The target is a PEGA domain-containing protein from Myxococcus, and the sequence used here may represent a single domain of it. The site of interest centres on a strand carrying a run of tyrosines and threonines, together with a second strand and the adjoining loops. It offers aromatic and aliphatic surfaces, a few charged side chains and exposed backbone groups. The binder is a 121-residue nanobody, numbered sequentially along its chain rather than by an antibody convention. All structures described here are predictions, and every statement about binding rests on a computed assessment of their interfaces rather than on measurement.

The target sequence is: MARAREMMAGAQSTSGDVALRCDPDDAEVYLDGVLQGLCSDYSGSPRGLTLGTGLHQIEVKKRGYWPYTTYYEPSGARARLTIQLRSSESVPGGSTP

The starting nanobody sequence is: QVQLVESGGGLVQAGGSLRLSCAASGFISSLIVMAWYRQAPGKEREWVAAISLRSGNTRYADSVKGRFTISRDNAKNTVYLQMNSLKPEDTAVYYCNVGDQSRGLDIRFYWGQGTQVTVSA

Predicted structure:
């Protein structure tokens, strides 16, 4: 019961895949802080990024670009995340990687 | 195409409170997740809090747990960040980020322009 109650408190939690469409597509992907590979490895042809239940942190990073961090909770349905990294040359904070 | 407008920033003394709002407008399909980030001068932008608009599940950065609460008003397509017990290190520009899922499968993320929060000692 504790496990079921925990899942119910998380409400409608499911696992699933998300396909990543990144520009540039050779950016590195981190799931909950753990390096997974390149965006192109998870394009959905054939494989997306596999997610467990709950709200996950997805980070996309490449030198010369601002890091992109987002959150996604799978619904069981297929999804595609479109991620366009912004060049660090237009830095709002004044730092240039 | 989603537009985001943050508001509610300002100057407040340490120990005080502020409530930030992020209102989404424009062509919205289905908002699925919203988050707050912040960037202090000379530092990288860091995540603060996130909420799943599907489940209501929330996550918080350790530095704000117990002090900040993220919430939403579905009818207004608006997310709030209630910031209590503010500290000088909370001083930053706060940005809203939203994921909108179109028909089919695609999720696009949009950023607001930011709102300044300044916490004086």
């Amino acid at each position: 019961m504790a496990r079921a109650r925990e899942m119910m408190a998380g409400a409608q939690s499911t696992s699933g895949d998300v396909a990543l469409r990144c520009d540039p597509d050779d950016a590195e992907v981190y799931l909950d802080g753990v390096l997974q590979g390149l965006c192109s490895d998870y394009s959905g042809s054939p494989r997306g990024l596999t997610l467990g239940t709950g709200l996950h942190q997805i980070e996309v990073k490449k030198r010369g670009y601002w890091p992109y961090t987002t959150y996604y909770e799978p619904s069981g349905a297929r999804a595609r995340l479109t991620i366009q990294l912004r060049s660090s040359e237009s830095v709002p904070g004044g730092s240039t990687p | 195409q989603v537009q985001l407008v943050e508001s509610g920033g300002g100057l407040v003394q340490a120990g005080g409170s502020l409530r930030l709002s992020c209102a989404a407008s424009g062509f919205i399909s289905s908002l699925i997740v919203m988050a707050w980030y912040r960037q202090a001068p000379g530092k990288e932008r860091e995540w603060v809090a996130a909420i799943s608009l599907r489940s209501g599940n929330t996550r918080y950065a350790d530095s704000v747990k117990g002090r900040f609460t993220i919430s939403r008003d579905n009818a207004k397509n608006t997310v709030y960040l209630q910031m209590n017990s503010l500290k000088p290190e909370d001083t930053a520009v706060y940005y809203c980020n939203v994921g909108d899922q179109s028909r089919g499968l695609d999720i696009r993320f949009y950023w607001g322009q930011g709102t300044q929060v300044t916490v004086s000692a």

In the starting model, nanobody Val33, Trp47, Ala50 and Arg59 surround target Tyr71, and Arg59 also forms a salt bridge with target Asp32. CDR2 hydrogen-bonds to target Glu73, while CDR3 pairs with the backbone around target Arg80 and covers the nearby hydrophobic surface. Each mutant is made from, and compared with, the working design, meaning the best design obtained up to that point.

The mutation p.Asn97Ala is predicted to diminish binding. Asn97, at the base of CDR3, only grazes target Thr70, and alanine makes no persistent contact with the target. So marginal a contact hardly explains the result, although the asparagine may help to support the loop. The starting sequence remains the working design.

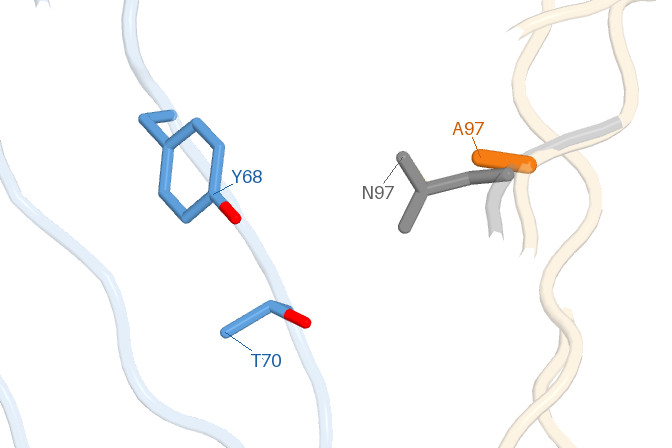
The p.Asn97Ala site near target Tyr68 and Thr70, with the old side chain in gray, the new one in orange and target residues in blue. These views use one predicted model apiece and draw its polar contacts as dashes; the text goes by what most predictions agree on, which may be fewer bonds.

The combination p.Arg59Gln + p.Asp106Pro + p.Ile107Thr is expected to be a weaker binder, and it cannot be placed reliably on the target. The mutations remove the charges that pair Arg59 with target Asp32 and Asp106 with target Arg80, along with the isoleucine that lies against target Tyr72, Ala79 and Leu81. Any of these losses could matter, and their effects cannot be separated. None is retained.

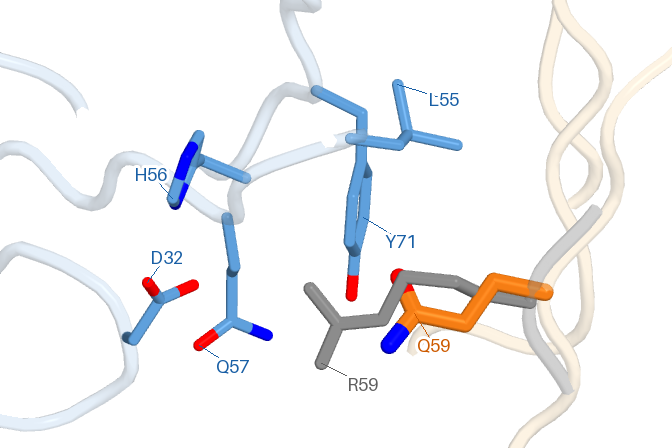
The p.Arg59Gln site, with the mutant superimposed on the earlier design's pose, near target Asp32, Leu55 and Tyr71.

With p.Asn57His, predicted affinity is essentially unchanged. The CDR2 asparagine hydrogen-bonds to target Glu73, whereas histidine only brushes target Gly54, Leu55 and Glu73. This bond therefore seems dispensable, perhaps because nanobody Ser52 and Ser55 also serve the same glutamate. The working design keeps its asparagine.

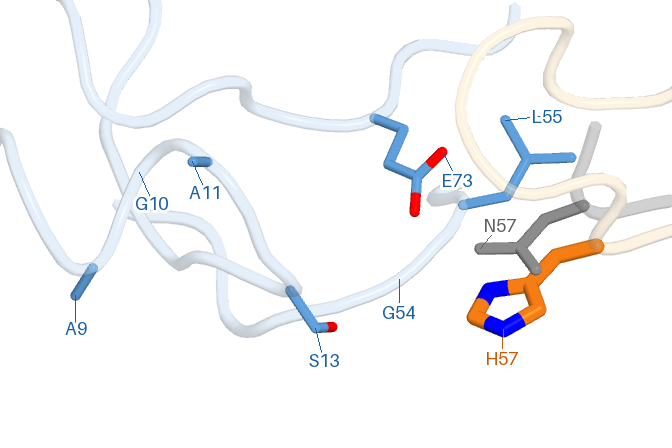
The p.Asn57His site with target Gly54, Leu55 and Glu73.

The CDR3 mutation p.Leu105Gly is predicted to boost binding. Leucine rests against target Ala79 and makes a main-chain hydrogen bond with target Arg80. Glycine gives up the former contact and preserves the latter. Because glycine can adopt backbone angles that are unfavorable for other residues, it may let the loop settle more comfortably along the target strand. This mutant becomes the working design.

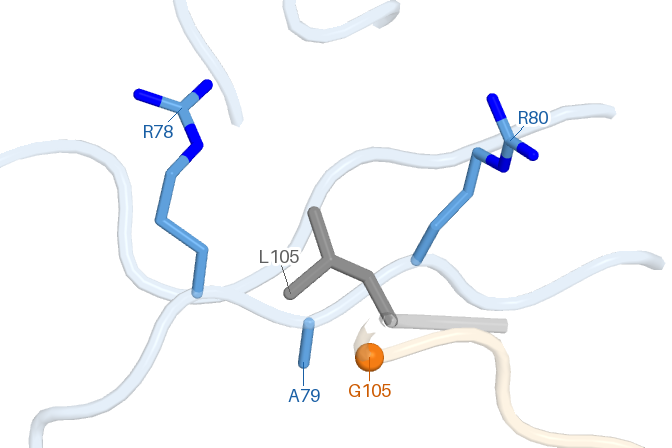
The p.Leu105Gly site alongside target Arg78, Ala79 and Arg80.

Predicted affinity decreases with p.Gly99Val. This CDR3 glycine has no lasting contact with the target, while valine just reaches target Thr70 and Tyr71, and nanobody Ile107 gains a contact with target Ala79. These small additions do not explain the decline. The branched side chain may be awkward to accommodate in the loop as it stands, and the mutant is set aside.

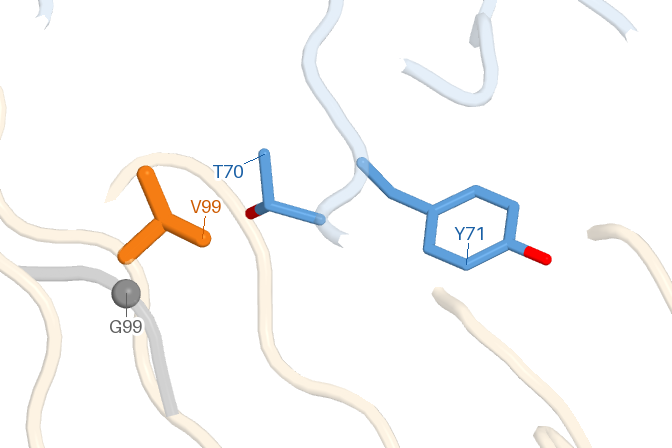
The p.Gly99Val site with target Thr70 and Tyr71.

The mutant p.Asn57Ser + p.Gly105Pro + p.Arg108Gly has a lower predicted affinity than the working design. Ser57 lacks the hydrogen bond to target Glu73 and only skims target Leu55. Pro105 keeps the backbone bond to target Arg80 and, like nanobody Ile107, now meets target Ala79. Neither residue at position 108 engages the target consistently. Stiffening CDR3 at one point and loosening it at another could be unfavorable, but no single mutation can be blamed, and all are discarded.

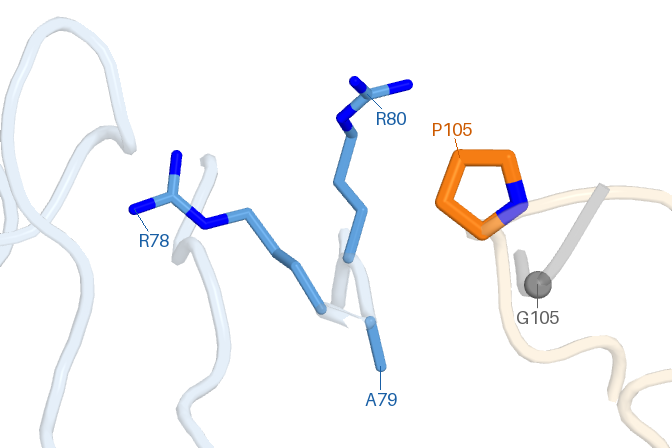
The p.Gly105Pro site alongside target Arg78, Ala79 and Arg80.

In CDR2, p.Ala50Ile is expected to reduce affinity. Both side chains lie against target Tyr71, but with isoleucine present, nanobody Ser52 loses its close packing with target Glu73 and nanobody Asn57 comes to rest on target Leu55. The rearrangement suggests that the space beside the tyrosine suits a methyl group and that extra bulk disturbs the neighbors. Alanine is kept.

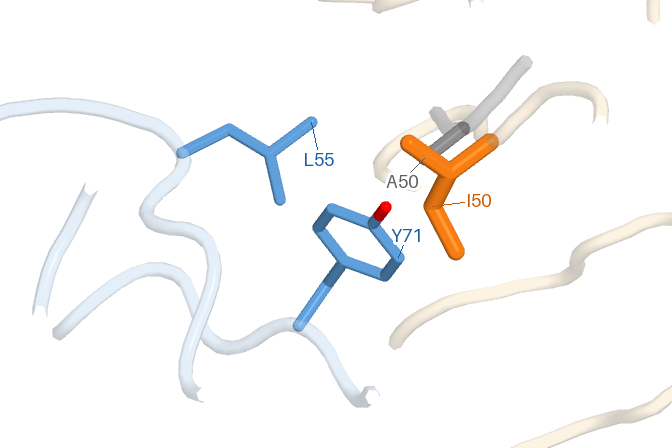
The p.Ala50Ile site with target Leu55 and Tyr71.

The mutation p.Asn57Glu leaves predicted affinity about where it was. The glutamate exchanges the hydrogen bond to target Glu73 for one to the backbone of target Leu55, and also lies against that leucine. It does, however, bring a negative charge close to Glu73, so gains and costs may cancel. The working design is unchanged.

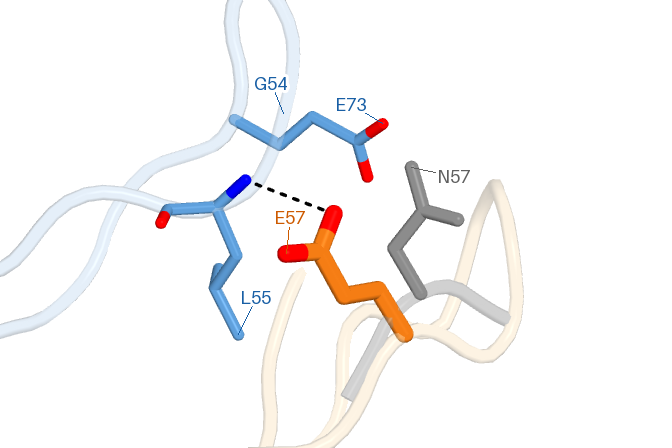
The p.Asn57Glu site with target Gly54, Leu55 and Glu73.

In CDR1, p.Val33Glu is predicted to diminish binding. Glutamate still contacts target Tyr71, as valine does, but the salt bridge between nanobody Arg59 and target Asp32 disappears. A carboxylate is probably a poor substitute for a hydrophobic group against this ring, and it might also compete for the arginine. Valine stays in place.

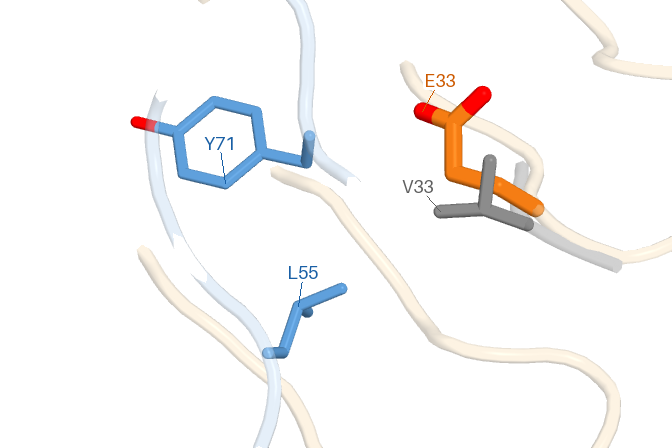
The p.Val33Glu site with target Leu55 and Tyr71.

The p.Gly105Ser mutant is expected to be a weaker binder. Serine maintains the backbone bond to target Arg80 and adds a contact with target Ala79. Elsewhere, nanobody Ile107 meets Ala79 and Trp111 meets target Pro97, while nanobody Arg54 loses a hydrogen bond to the backbone of target Glu73. Leucine, proline and serine at position 105 all touch Ala79, yet none of those designs matches the glycine version. The position appears to work best without a side chain, and glycine is retained.

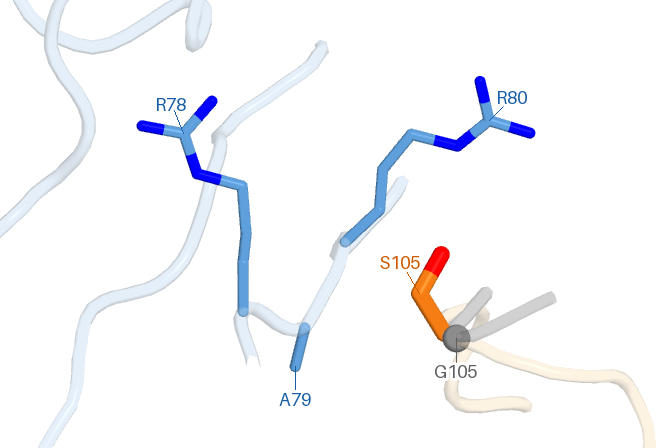
The p.Gly105Ser site alongside target Arg78, Ala79 and Arg80.

With p.Ile107Glu, predicted affinity is far lower, and the modelling no longer yields a dependable complex. In the working design, this CDR3 isoleucine nestles against target Tyr72 and Leu81 while its backbone bonds to target Arg80. Burying a charge on that hydrophobic patch would be costly, which suggests that Ile107 is a principal anchor. The mutant is dropped.

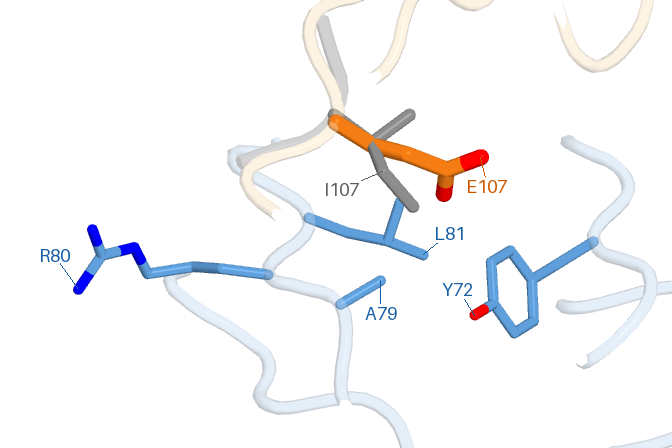
The p.Ile107Glu site with target Tyr72, Ala79, Arg80 and Leu81.

Together, p.Ile32Phe + p.Ser55Lys + p.Asp106Gln are expected to reduce affinity. Phe32 preserves the CDR1 contact with target Tyr72, but Lys55 makes only glancing contact with target Glu73 where serine made a hydrogen bond, and Gln106 lies against target Arg80 without the salt bridge. Nanobody Ser52 and Asn57 also lose interactions with Glu73, and Arg59 leaves target Leu55. New contacts, including a hydrogen bond from nanobody Gln101 to Tyr72, apparently fail to compensate. The individual effects are unresolved, and the set is not adopted.

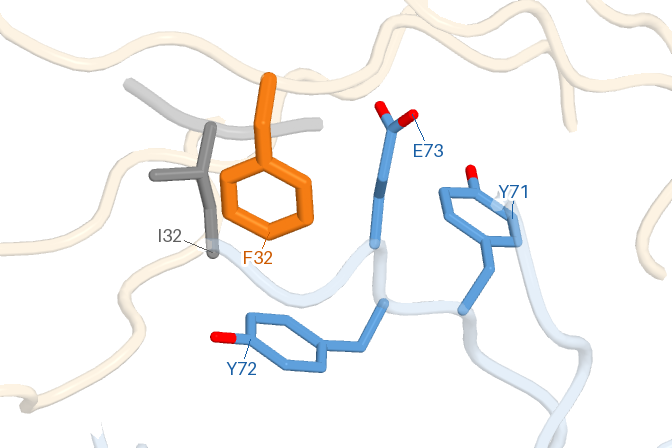
The p.Ile32Phe site with target Tyr71, Tyr72 and Glu73.

Predicted affinity decreases sharply for p.Ser52Asp + p.Thr58Lys + p.Phe109Leu, for which no trustworthy binding mode emerges. In the working design, Ser52 hydrogen-bonds to target Glu73, Thr58 lies at the fringe of target Leu55, and Phe109 covers target Thr70 and Leu81. Repulsion between the new aspartate and Glu73 is a plausible cause, although the other mutations may contribute. The working design stands.

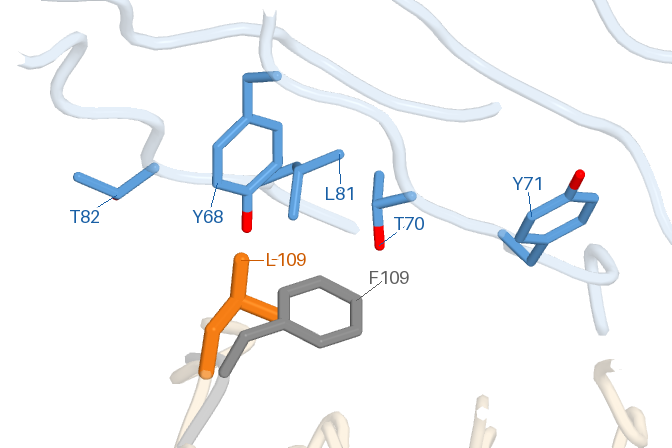
The p.Phe109Leu site, with the mutant superimposed on the earlier design's pose, near target Tyr68, Thr70 and Leu81.

The combination p.Asn57Glu + p.Gly99Val + p.Phe109Asn is expected to enhance affinity. Glu57 again trades target Glu73 for the backbone and side chain of target Leu55, with its charge still near Glu73. Val99 lightly touches target Thr70, Tyr71 and Tyr72, and Asn109 replaces the phenylalanine's packing with slight contacts to target Tyr68 and Thr70. The nanobody also shifts on the target: its Ile32 now meets Glu73, Val33 meets Tyr72, and Ser52 moves its packing from Glu73 to Leu55.

On their own, p.Asn57Glu is neutral and p.Gly99Val unfavorable. The smaller residue at 109 may make room for the valine and allow the new pose, but p.Phe109Asn is not tested alone, so the gain belongs to the combination. All three mutations enter the working design.

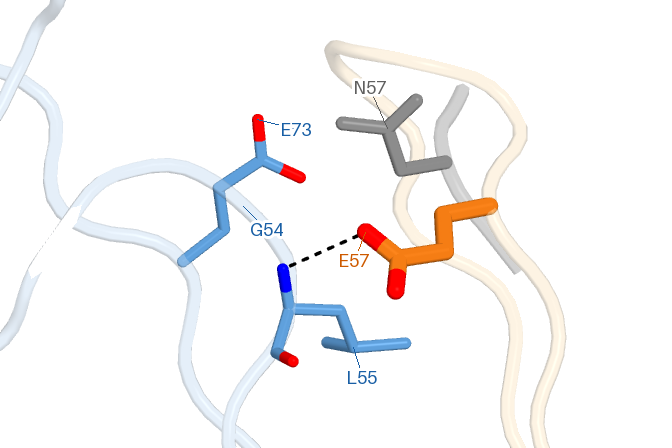
The p.Asn57Glu site in the combined mutant, with target Gly54, Leu55 and Glu73.

In CDR3, p.Gln101Leu is predicted to boost binding. The glutamine lies against target Tyr72 and hydrogen-bonds to it, whereas leucine makes only light contact with Tyr72 and target Ala79. The contacts alone do not account for the gain, though a nonpolar residue may be cheaper to shield from water at the edge of this hydrophobic patch. The mutation is carried forward.

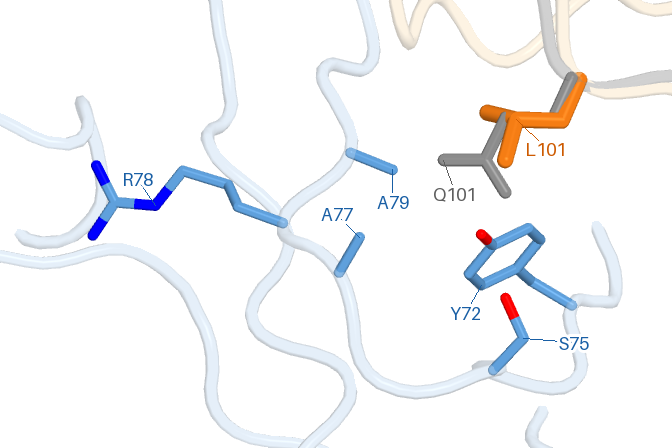
The p.Gln101Leu site with target Tyr72, Ser75 and Ala79.

The charge reversal p.Arg103Glu has no appreciable effect on predicted affinity. Neither side chain makes a sustained contact with the target, consistent with a CDR3 position that faces solvent. The working design keeps arginine.

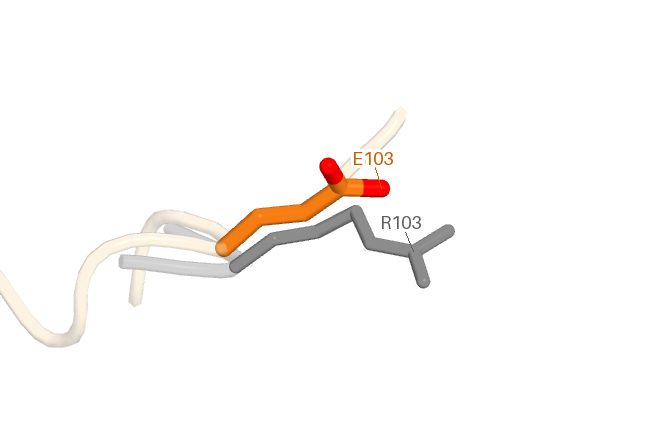
The p.Arg103Glu site, with no target residue close enough to be drawn.

Predicted affinity is lower with p.Ile32Ala. Isoleucine spans target Tyr72 and Glu73, and alanine holds on to neither. Nanobody Leu31, Arg54 and Leu101 gain contacts with target Ser75, Pro74 and Ala79, respectively, but Asn109 loses a hydrogen bond to target Thr70. The hydrophobic bulk at position 32 seems to help seat CDR1, and isoleucine is retained.

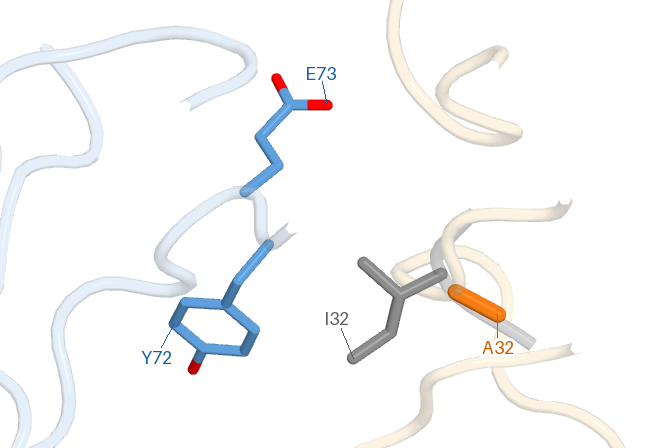
The p.Ile32Ala site with target Tyr72 and Glu73.

The best design overall is p.Asn57Glu + p.Gly99Val + p.Gln101Leu + p.Leu105Gly + p.Phe109Asn. It is expected to be a much stronger binder than the starting nanobody, and its interface is predicted with confidence.

Its sequence is: QVQLVESGGGLVQAGGSLRLSCAASGFISSLIVMAWYRQAPGKEREWVAAISLRSGETRYADSVKGRFTISRDNAKNTVYLQMNSLKPEDTAVYYCNVVDLSRGGDIRNYWGQGTQVTVSA

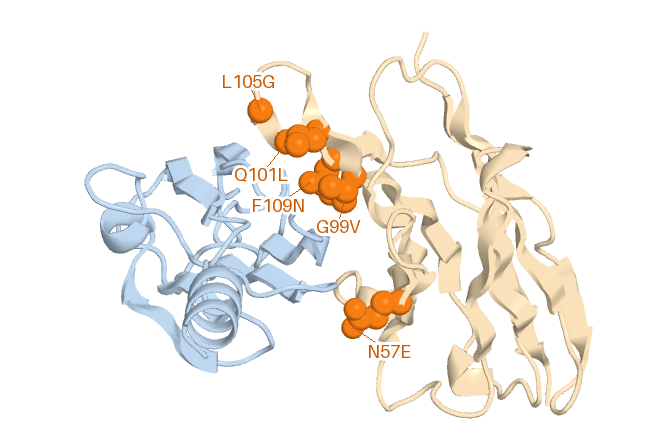
The final complex, with the target in pale blue, the nanobody in pale orange and side chains that differ from the start as orange spheres.

Taken together, the predictions favor a binder that covers the target's two adjacent tyrosines with well-fitted nonpolar groups. Target Tyr71 is enclosed by nanobody Val33, Trp47, a small residue at position 50 and the side chain of Arg59. Target Tyr72 is met by nanobody Ile32 and Ile107, the latter extending over target Val18, Ala79 and Leu81, with leucine preferred to glutamine nearby at 101. CDR3 pairs with the backbone of target Arg80, doing best with glycine at 105, while Asp106 supplies the opposing charge. In CDR2, the serines at 52 and 55 hydrogen-bond to target Glu73, and Glu57 and Arg59 engage target Leu55. Nanobody Tyr37 and Asn109 add hydrogen bonds along target Tyr68 to Thr70.

The predictions disfavor acidic residues at nanobody positions 33 and 107, and possibly 52, as well as extra bulk at 50, a side chain at 105 and truncation to alanine at 32 or 97. Positions 57 and 103 tolerate change, whereas valine at 99 is favored only in the company of Glu57 and Asn109. On this target, the modelled fit of the loops as a whole appears to matter more than adding individual contacts.